# Design review: a nanobody against a HAD-IA family hydrolase

The target was a HAD-IA family hydrolase from Lactobacillaceae.

Target sequence: ATSYYQFEGAQALLRDLKSAGIRLMVGTNGVKKTQLSRLAGSKLDQYFIDCFISEDVGYAKPDERFFAPIKHKYADMSFQNTVMVGDRLQSDILGANQAGLKSIWYNPQQIAVDAPIKPTAVAHSYDQLRELML

Starting nanobody (VHH), numbered sequentially along the chain: QVQLQESGGGLVQAGGSLRLSCAASGRTSIINGMGWFRQAPGKEREFVAAVNWGIGVTYNADSVKGRFTISRDNAKNTVSLQMNSLKPEDTAVYYCAARNKYDRDPHFYAYWGQGTQVTVSS

The two are predicted to dock like this:
Amino acid sequence: ATSYYQFEGAQALLRDLKSAGIRLMVGTNGVKKTQLSRLAGSKLDQYFIDCFISEDVGYAKPDERFFAPIKHKYADMSFQNTVMVGDRLQSDILGANQAGLKSIWYNPQQIAVDAPIKPTAVAHSYDQLRELML
Amino acid sequence: QVQLQESGGGLVQAGGSLRLSCAASGRTSIINGMGWFRQAPGKEREFVAAVNWGIGVTYNADSVKGRFTISRDNAKNTVSLQMNSLKPEDTAVYYCAARNKYDRDPHFYAYWGQGTQVTVSS
């Protein structure tokens, strides 16, 4: 039941973001085969126009060079108008901040941290993510 | 009641620039995004650009991408549309519009201004 509701909430959010004209991309650390299998198995792959995996890129988050291929491939993209949504402060948020992207820390468990990494915004639910992005 | 007031329209030669502004007043706390639409004579109204109040992401129609930039000042509930490299095809009445945060449809704009004329001469 919990897994079903979490899956349904994510699919609804991604559908709304795509219909609003937001280009959705996956940016993940890991090996290519494993990450492609997870994406396909989630049945969420239909909403993403591209996938960037650290094995292919040659750099991993939080290294800002992880994001450079995205700018080369999507030359019309402004990093100032691009948002990284992630659940890991030390990789997703730090990397996005160093690259000049906006960042949303997805923190549904409301974990408190004392690190100096400051996301642009924090979301504790898919509804809050939707409110921030739409 | 949300009221939207456009300003900055006018006549400009092709290749020139104009900056439109829209100020929201009234119950502005219910606004979660604002944008611009335009309507040329004999044509359907079309989306131009929008910005959300949350994370500040902007959206542009393909026809104006790279030439028009929307920006916001949330403290004043004001949005601006900087229009560069104007073409005669951009001639239209430009309408400011705002979304109600309680509507779930991200494409629905509940509030509309009266419009401001932009004319681009060749």
């Amino acid at each position: 039941a919990t897994s079903y509701y979490q899956f349904e909430g994510a699919q609804a959010l991604l559908r709304d973001l795509k219909s609003a004209g937001i280009r959705l991309m996956v940016g993940t650390n890991g090996v290519k085969k494993t990450q492609l299998s997870r994406l396909a198995g989630s049945k969420l792959d239909q909403y993403f126009i591209d996938c960037f995996i650290s094995e292919d890129v040659g750099y991993a988050k939080p290294d800002e060079r992880f994001f450079a291929p995205i700018k080369h491939k999507y030359a019309d993209m402004s990093f100032q108008n691009t948002v990284m949504v992630g659940d890991r402060l030390q990789s997703d948020i730090l990397g996005a901040n160093q690259a000049g992207l906006k960042s949303i820390w997805y923190n549904p468990q409301q974990i408190a941290v004392d690190a100096p990494i400051k996301p642009t915004a924090v979301a504790h639910s898919y509804d809050q993510l939707r409110e921030l992005m739409l | 009641q949300v009221q939207l007031q456009e300003s900055g329209g006018g006549l400009v030669q092709a290749g020139g620039s104009l900056r439109l502004s829209c100020a929201a007043s009234g119950r502005t706390s219910i606004i979660n995004g604002m944008g611009w639409f335009r309507q040329a004579p004999g044509k359907e109204r079309e989306f131009v650009a929008a910005v959300n109040w949350g994370i500040g992401v902007t959206y542009n129609a393909d026809s104006v991408k790279g030439r028009f930039t929307i920006s916001r000042d949330n403290a004043k509930n004001t949005v601006s549309l900087q229009m560069n490299s104007l073409k005669p095809e951009d001639t239209a009445v430009y309408y400011c519009a705002a979304r109600n945060k309680y509507d779930r449809d991200p494409h629905f704009y509940a509030y509309w201004g009266q419009g401001t004329q932009v004319t681009v001469s060749s």

Every structure and every change in binding described here was computed by a model, and none was measured.

## The binder's CDR2 and CDR3 loops

Trial 1 made Asn52Leu+Gly54Arg in the binder's CDR2. The starting design could not be placed reliably on the target, so neither original residue had known contacts. The paired substitution reduced predicted affinity. The variant could not be placed either, leaving no structural explanation.

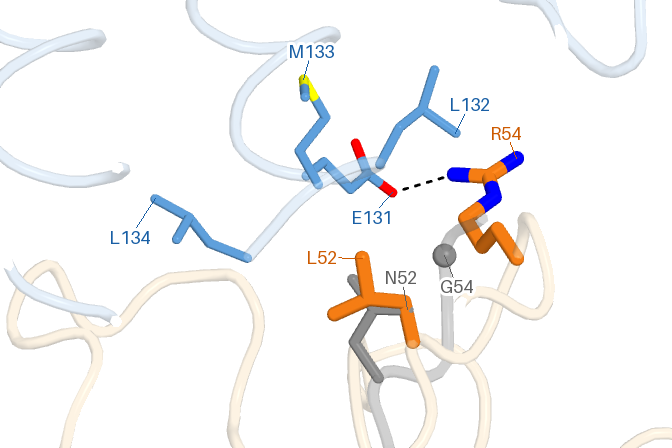
Asn52Leu+Gly54Arg beside target Glu131 to Leu134, with old side chains in gray, new ones in orange and target residues in blue. The close-ups each come from a single predicted structure, whose polar contacts are dashed; the text follows the consensus of the predictions, so the two can differ.

Trial 2 combined Asn52Ile in CDR2 with Pro106Trp in CDR3, again at positions with no assignable partners. These mutations compromised modelled affinity. The binding geometry stayed uncertain, and the loss could not be traced to either change.

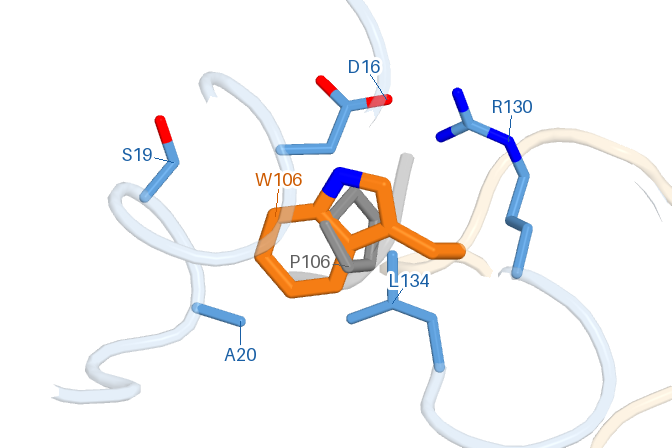
Pro106Trp with target Asp16, Ser19, Ala20, Arg130 and Leu134.

Trial 3 introduced Gly54Trp+His107Met, one change in each of the same loops, whose contacts were still undefined. With these in place, the target was predicted to be engaged less well than by the starting design. No dependable complex emerged to show why.

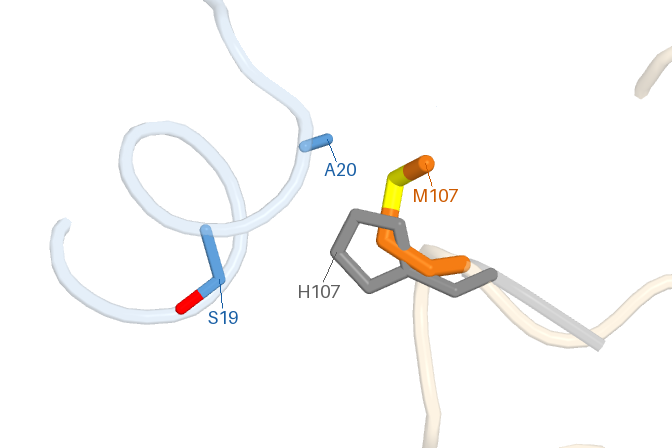
His107Met with target Ser19 and Ala20.

Trial 4 made two conservative changes to the starting design, Val57Ile+Arg99Lys, in CDR2 and CDR3. With both included, the nanobody was expected to outbind its parent, and it became the working design. It could now be placed on the target, with binder Ile57 resting against target Met133 and binder Lys99 grazing target Leu134. The extra carbon of isoleucine may have improved the hydrophobic fit, although this trial did not separate the two substitutions.

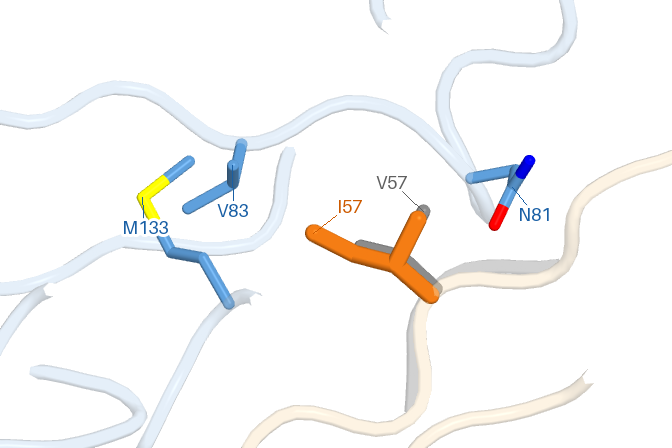
Val57Ile with target Asn81, Val83 and Met133.

## Around target Ile22 and Met133

Trial 5 tested Ile31Thr+Tyr59Ile. Binder Ile31, in CDR1, had no consistent partner, while Tyr59, in CDR2, lay against target Ala20 and Ile22 and hydrogen-bonded to the backbone of target Met133. This binder was computed to bind more strongly than the working design, and both substitutions were kept.

Binder Thr31 also had no regular contact. Ile59 sat against target Gly21 and Ile22, and binder Ile57 gained packing with target Val83. A smaller nonpolar side chain may have let CDR2 settle well enough to offset the lost hydrogen bond, though an indirect contribution from Thr31 remained possible.

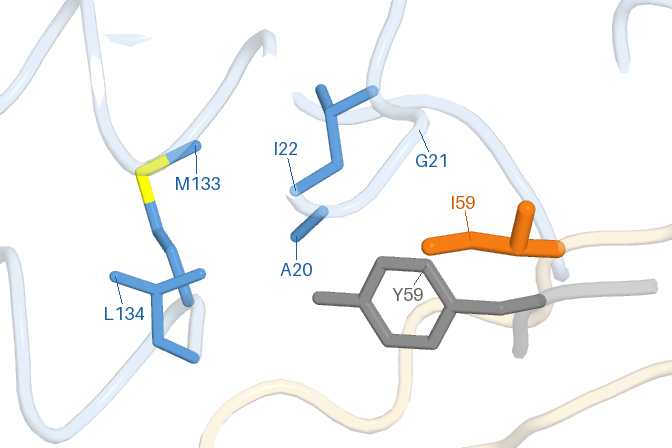
Tyr59Ile with target Ala20, Gly21, Ile22, Met133 and Leu134.

Trial 6 made Gly33Lys+Asn52Leu. Binder Gly33, in CDR1, had no lasting contact, and Asn52 hydrogen-bonded to the backbone of target Leu132 and Met133. Versus the working design, the pair bound better in the model and was carried forward.

Binder Lys33 formed a hydrogen bond to the backbone of target Leu134, and Leu52 covered target Met133 and Leu134. Nearby, binder Asn32 bonded to the backbone of target Glu131, while binder Ile57 and Lys99 gained packing against target Lys102 and Leu134, respectively. Binder Ile55 lost its hold on target Leu132, and His107 lost a bond to the backbone of target Ser19. Leucine plausibly suited the nonpolar side chains here while lysine satisfied exposed backbone. Asn52Leu had also been part of the unfavorable pair in trial 1, so it could not be credited alone.

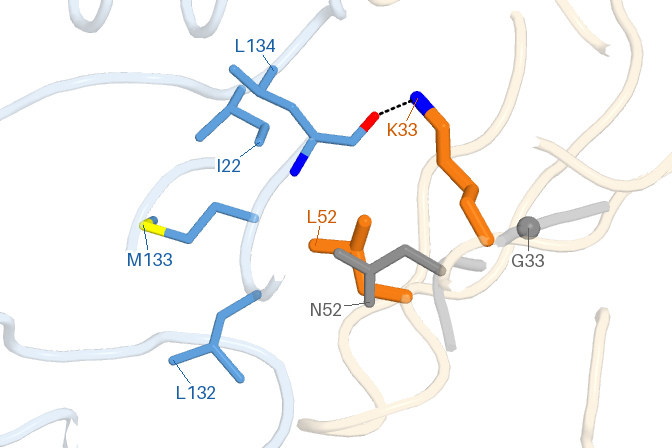
Gly33Lys+Asn52Leu with target Ile22, Leu132, Met133 and Leu134.

## The target helix bearing Asp127 and Arg130

Trial 7 placed Tyr102Leu+Arg104Gly in CDR3. Binder Tyr102 only brushed target Glu131. Binder Arg104 formed a salt bridge with target Asp127 and both packed against and made a backbone hydrogen bond with target Arg130, despite their like charges. The double substitution sharply reduced predicted affinity, and the binder no longer had a well-defined position. Removing the arginine seemed the likelier cause, given how little the tyrosine had touched.

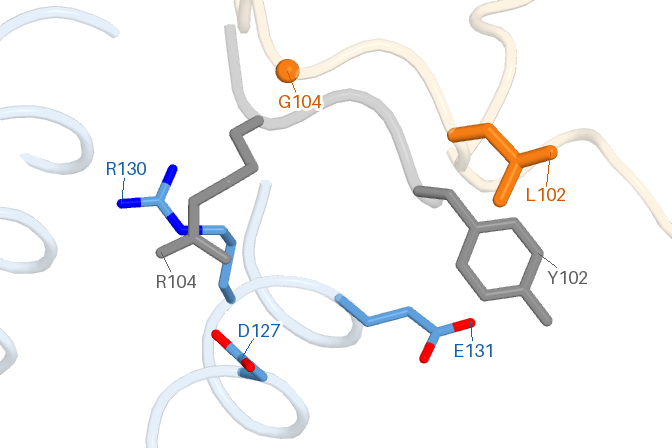
Tyr102Leu+Arg104Gly with target Asp127, Arg130 and Glu131.

Trial 8 tested Asn32Arg+Arg104His, replacing the asparagine bonded to the backbone of target Glu131 and the arginine paired with target Asp127. The mutations severely compromised computed affinity. Binder His104 kept the backbone bond to target Arg130 but neither the salt bridge nor the packing. Binder Arg32 lay against target Glu131 and Leu134 and bonded to the latter's backbone, while binder Lys33 and Pro106 lost their contacts with that leucine. Histidine was probably too short and too weakly charged to replace arginine, and Arg32 may have displaced useful neighbors.

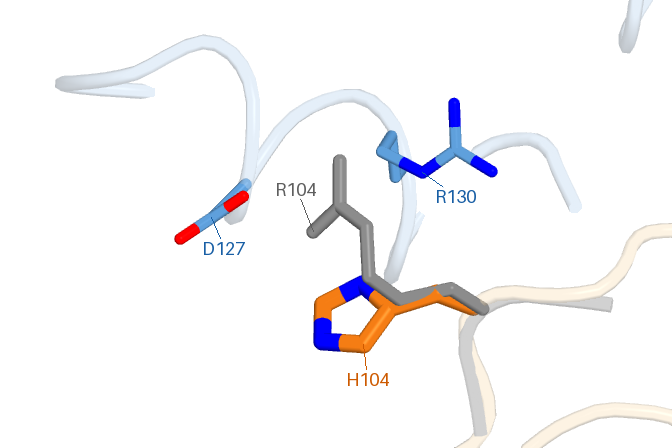
Arg104His with target Asp127 and Arg130.

## CDR2 along the target's strands and chain end

Trial 9 made Ile57Val+His107Lys. Binder Ile57 was nestled against target Asn81, Thr82, Val83 and Lys102, and His107 touched and hydrogen-bonded to target Ser19. With this pair in place, modelled engagement was poorer than with the working design. Valine no longer reached target Thr82, and the new lysine only skimmed target Ser19, although binder Ile55 regained target Leu132. Either the thinner packing or the missing hydrogen bond could have accounted for the decline.

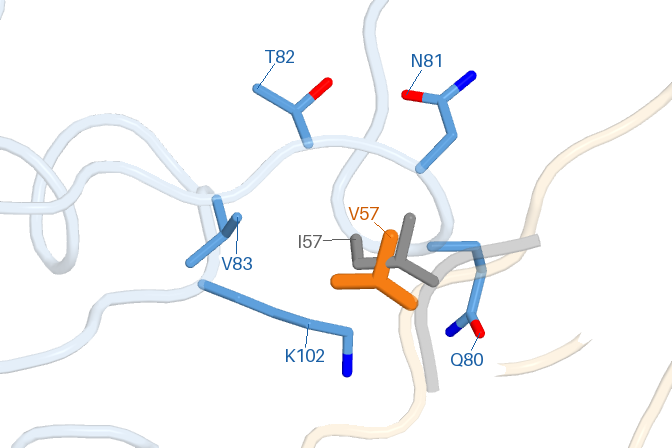
Ile57Val with target Gln80 to Val83 and Lys102.

Trial 10 introduced Ile55Pro+Tyr102Lys. Binder Ile55 made a backbone hydrogen bond with target Lys102 and leaned on target Ile104 and Thr120, while binder Tyr102 had marginal contact with target Glu131. A binder carrying both changes was expected to underperform the working design. Proline preserved the hydrogen bond but gave up the packing, and binder Ile57 lost contact with target Lys102. The new lysine formed a salt bridge with target Glu131, which apparently did not make up for the looser fit of CDR2.

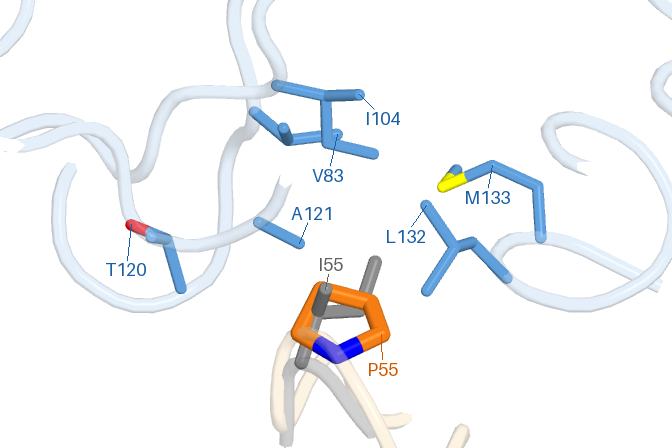
Ile55Pro with target Val83, Ile104, Thr120, Ala121, Leu132 and Met133.

Trial 11 tested Leu52Asn+Lys99Asn. Binder Leu52 covered target Met133 and Leu134, and Lys99 lay along target Leu134 and bonded to its backbone. This binder was predicted to bind far more weakly than the working design, and its position on the target became uncertain. Earlier designs had been placed reliably with Asn52, which cast suspicion on the shortening of Lys99, but the two effects were not isolated.

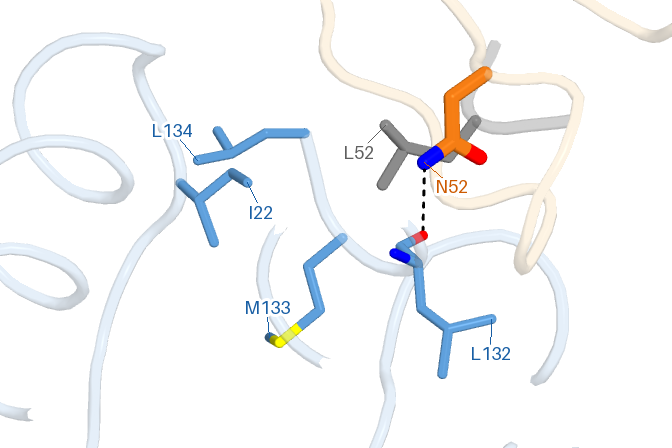
Leu52Asn with target Ile22, Leu132, Met133 and Leu134.

## The target's helices and the Asn81 edge

Trial 12 made Arg104Phe alone, at the binder position that bridged to target Asp127 and rested on target Arg130. Versus the working design, it bound far worse in the model, and no trustworthy arrangement of the complex remained. Bulk and a flat surface were apparently no substitute for arginine's charged, hydrogen-bonding tip.

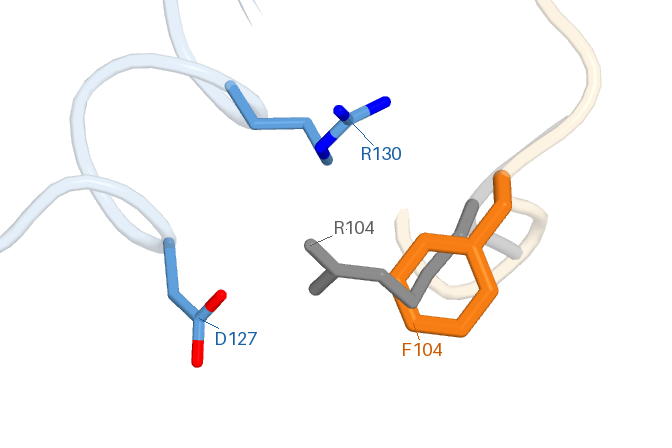
Arg104Phe with target Asp127 and Arg130.

Trial 13 introduced Thr58Pro+His107Phe. Binder Thr58 held target Asn81 through backbone and side-chain hydrogen bonds, and His107 bonded to and touched target Ser19. The paired substitution greatly reduced predicted affinity. Proline made only glancing contact with target Gln80 and Asn81, phenylalanine lay on target Ser19 and Ala20 without a hydrogen bond, and binder Ile59 lost target Ile22. Proline lacks an amide hydrogen and constrains the chain, so it may have disrupted this stretch of CDR2, though the loss of histidine could also have mattered.

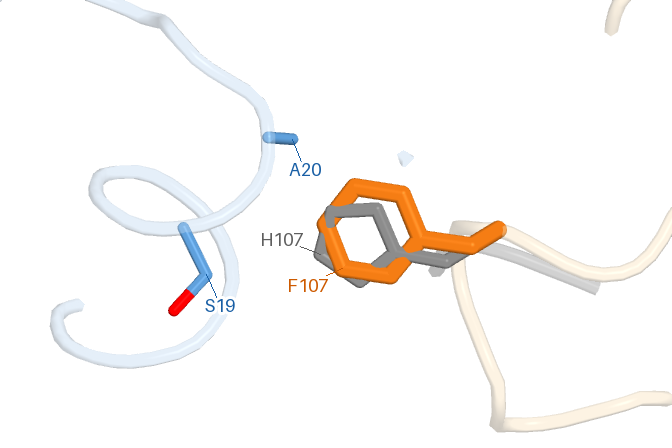
His107Phe with target Ser19 and Ala20.

Trial 14 made Thr58Asn+Ile59Leu, replacing the threonine bonded to target Asn81 and the isoleucine resting on target Ile22. The mutations left modelled affinity about the same and were not adopted. Binder Asn58 retained only the backbone bond, and Leu59 lightly touched target Ala20 and Ile22. Binder Ile57 and His107 also lost packing with target Val83 and Ser19, respectively. The contacts did not explain why these losses cost so little, although the surviving backbone bond may have been the important one.

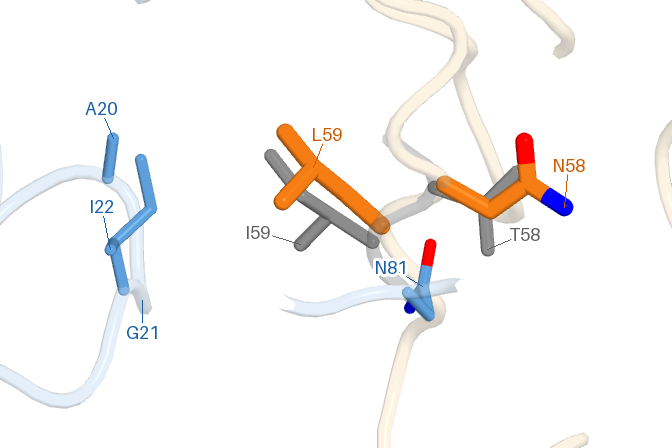
Thr58Asn+Ile59Leu with target Ala20, Gly21, Ile22 and Asn81.

Trial 15 tested Pro106Gly, at a CDR3 proline that sat against target Asp16 and Leu134. With glycine in place, the target was predicted to be engaged much less well than by the working design. Glycine scarcely reached target Leu134, and renewed contact between binder Ile55 and target Leu132 did not compensate. The proline ring probably supplied both a compact packing surface and loop rigidity.

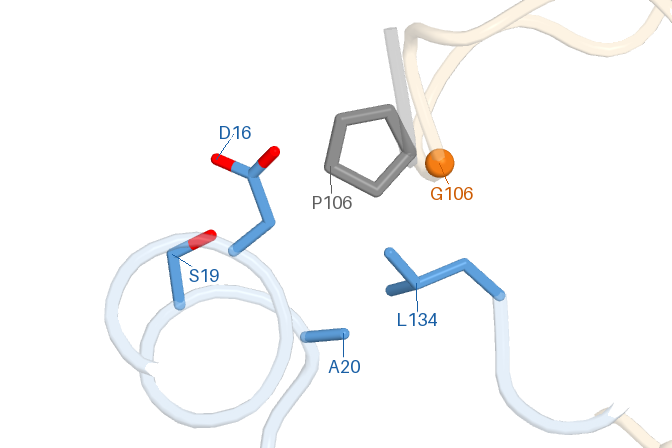
Pro106Gly with target Asp16, Ser19, Ala20 and Leu134.

## Target residues Asp127 to Leu134

Trial 16 made Arg104Tyr, again replacing the binder's partner for target Asp127 and Arg130. With this substitution included, the binder was expected to fall far short of the working design. Tyrosine kept the packing and backbone bond with target Arg130 but could not form the salt bridge. Hydrogen bonds shifted elsewhere too: binder Lys33 and Gly56 lost theirs to target Leu134 and Lys102, Thr58 moved its backbone bonding from target Asn81 to Gln80, and binder His107 gained a bond to the backbone of target Ser19. Together with trial 12, this pointed to the charge pair as arginine's key contribution.

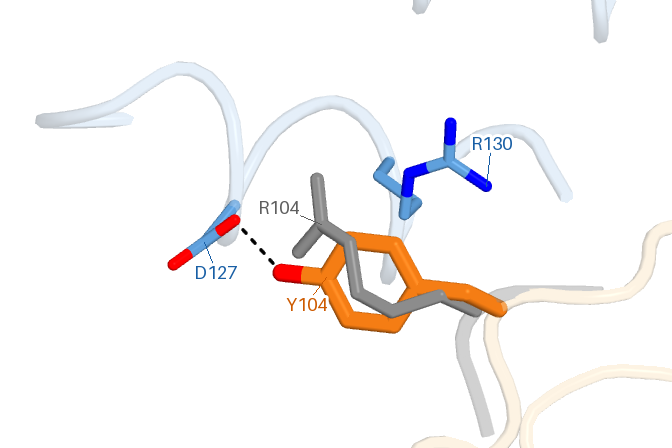
Arg104Tyr with target Asp127 and Arg130.

Trial 17 introduced Gly54Tyr at a CDR2 glycine with no persistent target contact. This binder was computed to bind more strongly than the working design, and the substitution was kept. Both Tyr54 and its binder neighbor Ile55 now lay against target Leu132, suggesting that the ring covered unused hydrophobic surface. Arginine and tryptophan had appeared here in unfavorable trials, but with second substitutions and in the starting design, so their own effects remained unknown.

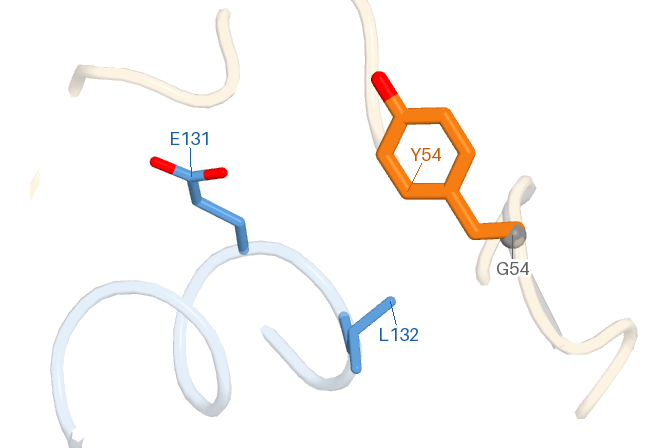
Gly54Tyr with target Glu131 and Leu132.

Trial 18 tested Leu52Phe+Arg104His. In the updated working design, binder Leu52 rested on target Met133, and Arg104 still engaged target Asp127 and Arg130. Versus that design, the pair was predicted to bind far worse. Phenylalanine reached target Met133 and Leu134, but histidine kept only the backbone bond to target Arg130. Binder Ile55 and Ile59 lost target Thr120 and Ile22, respectively, while binder His107 gained a bond to the backbone of target Ser19. The missing salt bridge was again the likeliest cause, possibly compounded by crowding from the larger ring in CDR2.

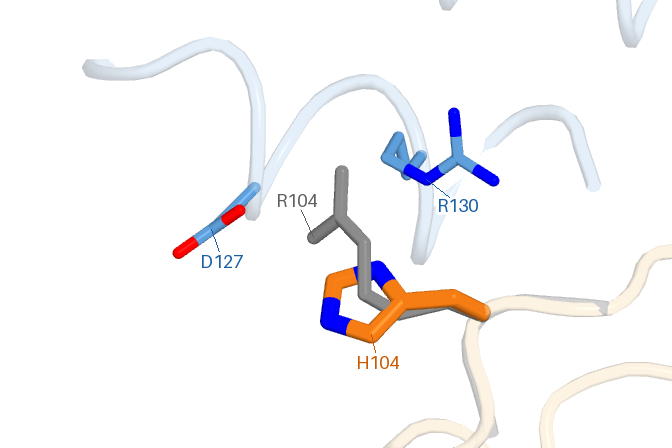
Arg104His with target Asp127 and Arg130.

## The whole interface

The best design came from trial 17 and carried Ile31Thr+Gly33Lys+Asn52Leu+Gly54Tyr+Val57Ile+Tyr59Ile+Arg99Lys. It was predicted to bind far better than the starting nanobody, and its interface was modelled with confidence.

Final sequence: QVQLQESGGGLVQAGGSLRLSCAASGRTSITNKMGWFRQAPGKEREFVAAVLWYIGITINADSVKGRFTISRDNAKNTVSLQMNSLKPEDTAVYYCAAKNKYDRDPHFYAYWGQGTQVTVSS

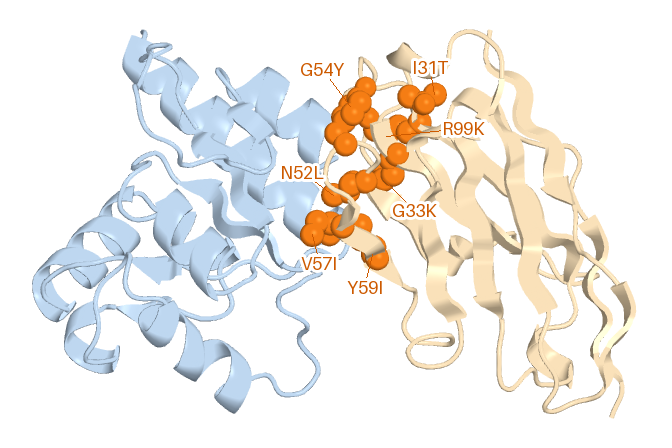
The whole final complex, with the target in pale blue, the binder in pale orange and the side chains that differ from the start as orange spheres.

The predictions most clearly favored two features of CDR3: arginine at binder position 104, paired with target Asp127, and proline at 106, against target Asp16 and Leu134. Single substitutions at either brought large predicted losses. Tyrosine at binder position 54, covering target Leu132, was the only gain traced to one substitution.

Evidence from paired substitutions favored aliphatic side chains across CDR2: Leu52 on target Met133, Ile55 against target Ile104, Thr120 and Leu132, Ile57 along target Asn81 to Val83, and isoleucine or leucine at 59 beside target Ile22. It also supported lysines at binder positions 33 and 99 to reach the backbone of target Leu134, histidine at 107 to bond with target Ser19, and a residue at 58 that preserved the backbone bond to target Asn81.

The predictions argued against aromatic or uncharged replacements for binder Arg104 and against glycine at 106. With less certainty, they disfavored proline at binder positions 55 and 58 and a short side chain at 99. New contacts, even a salt bridge, brought no predicted gain when they came at the cost of these anchors.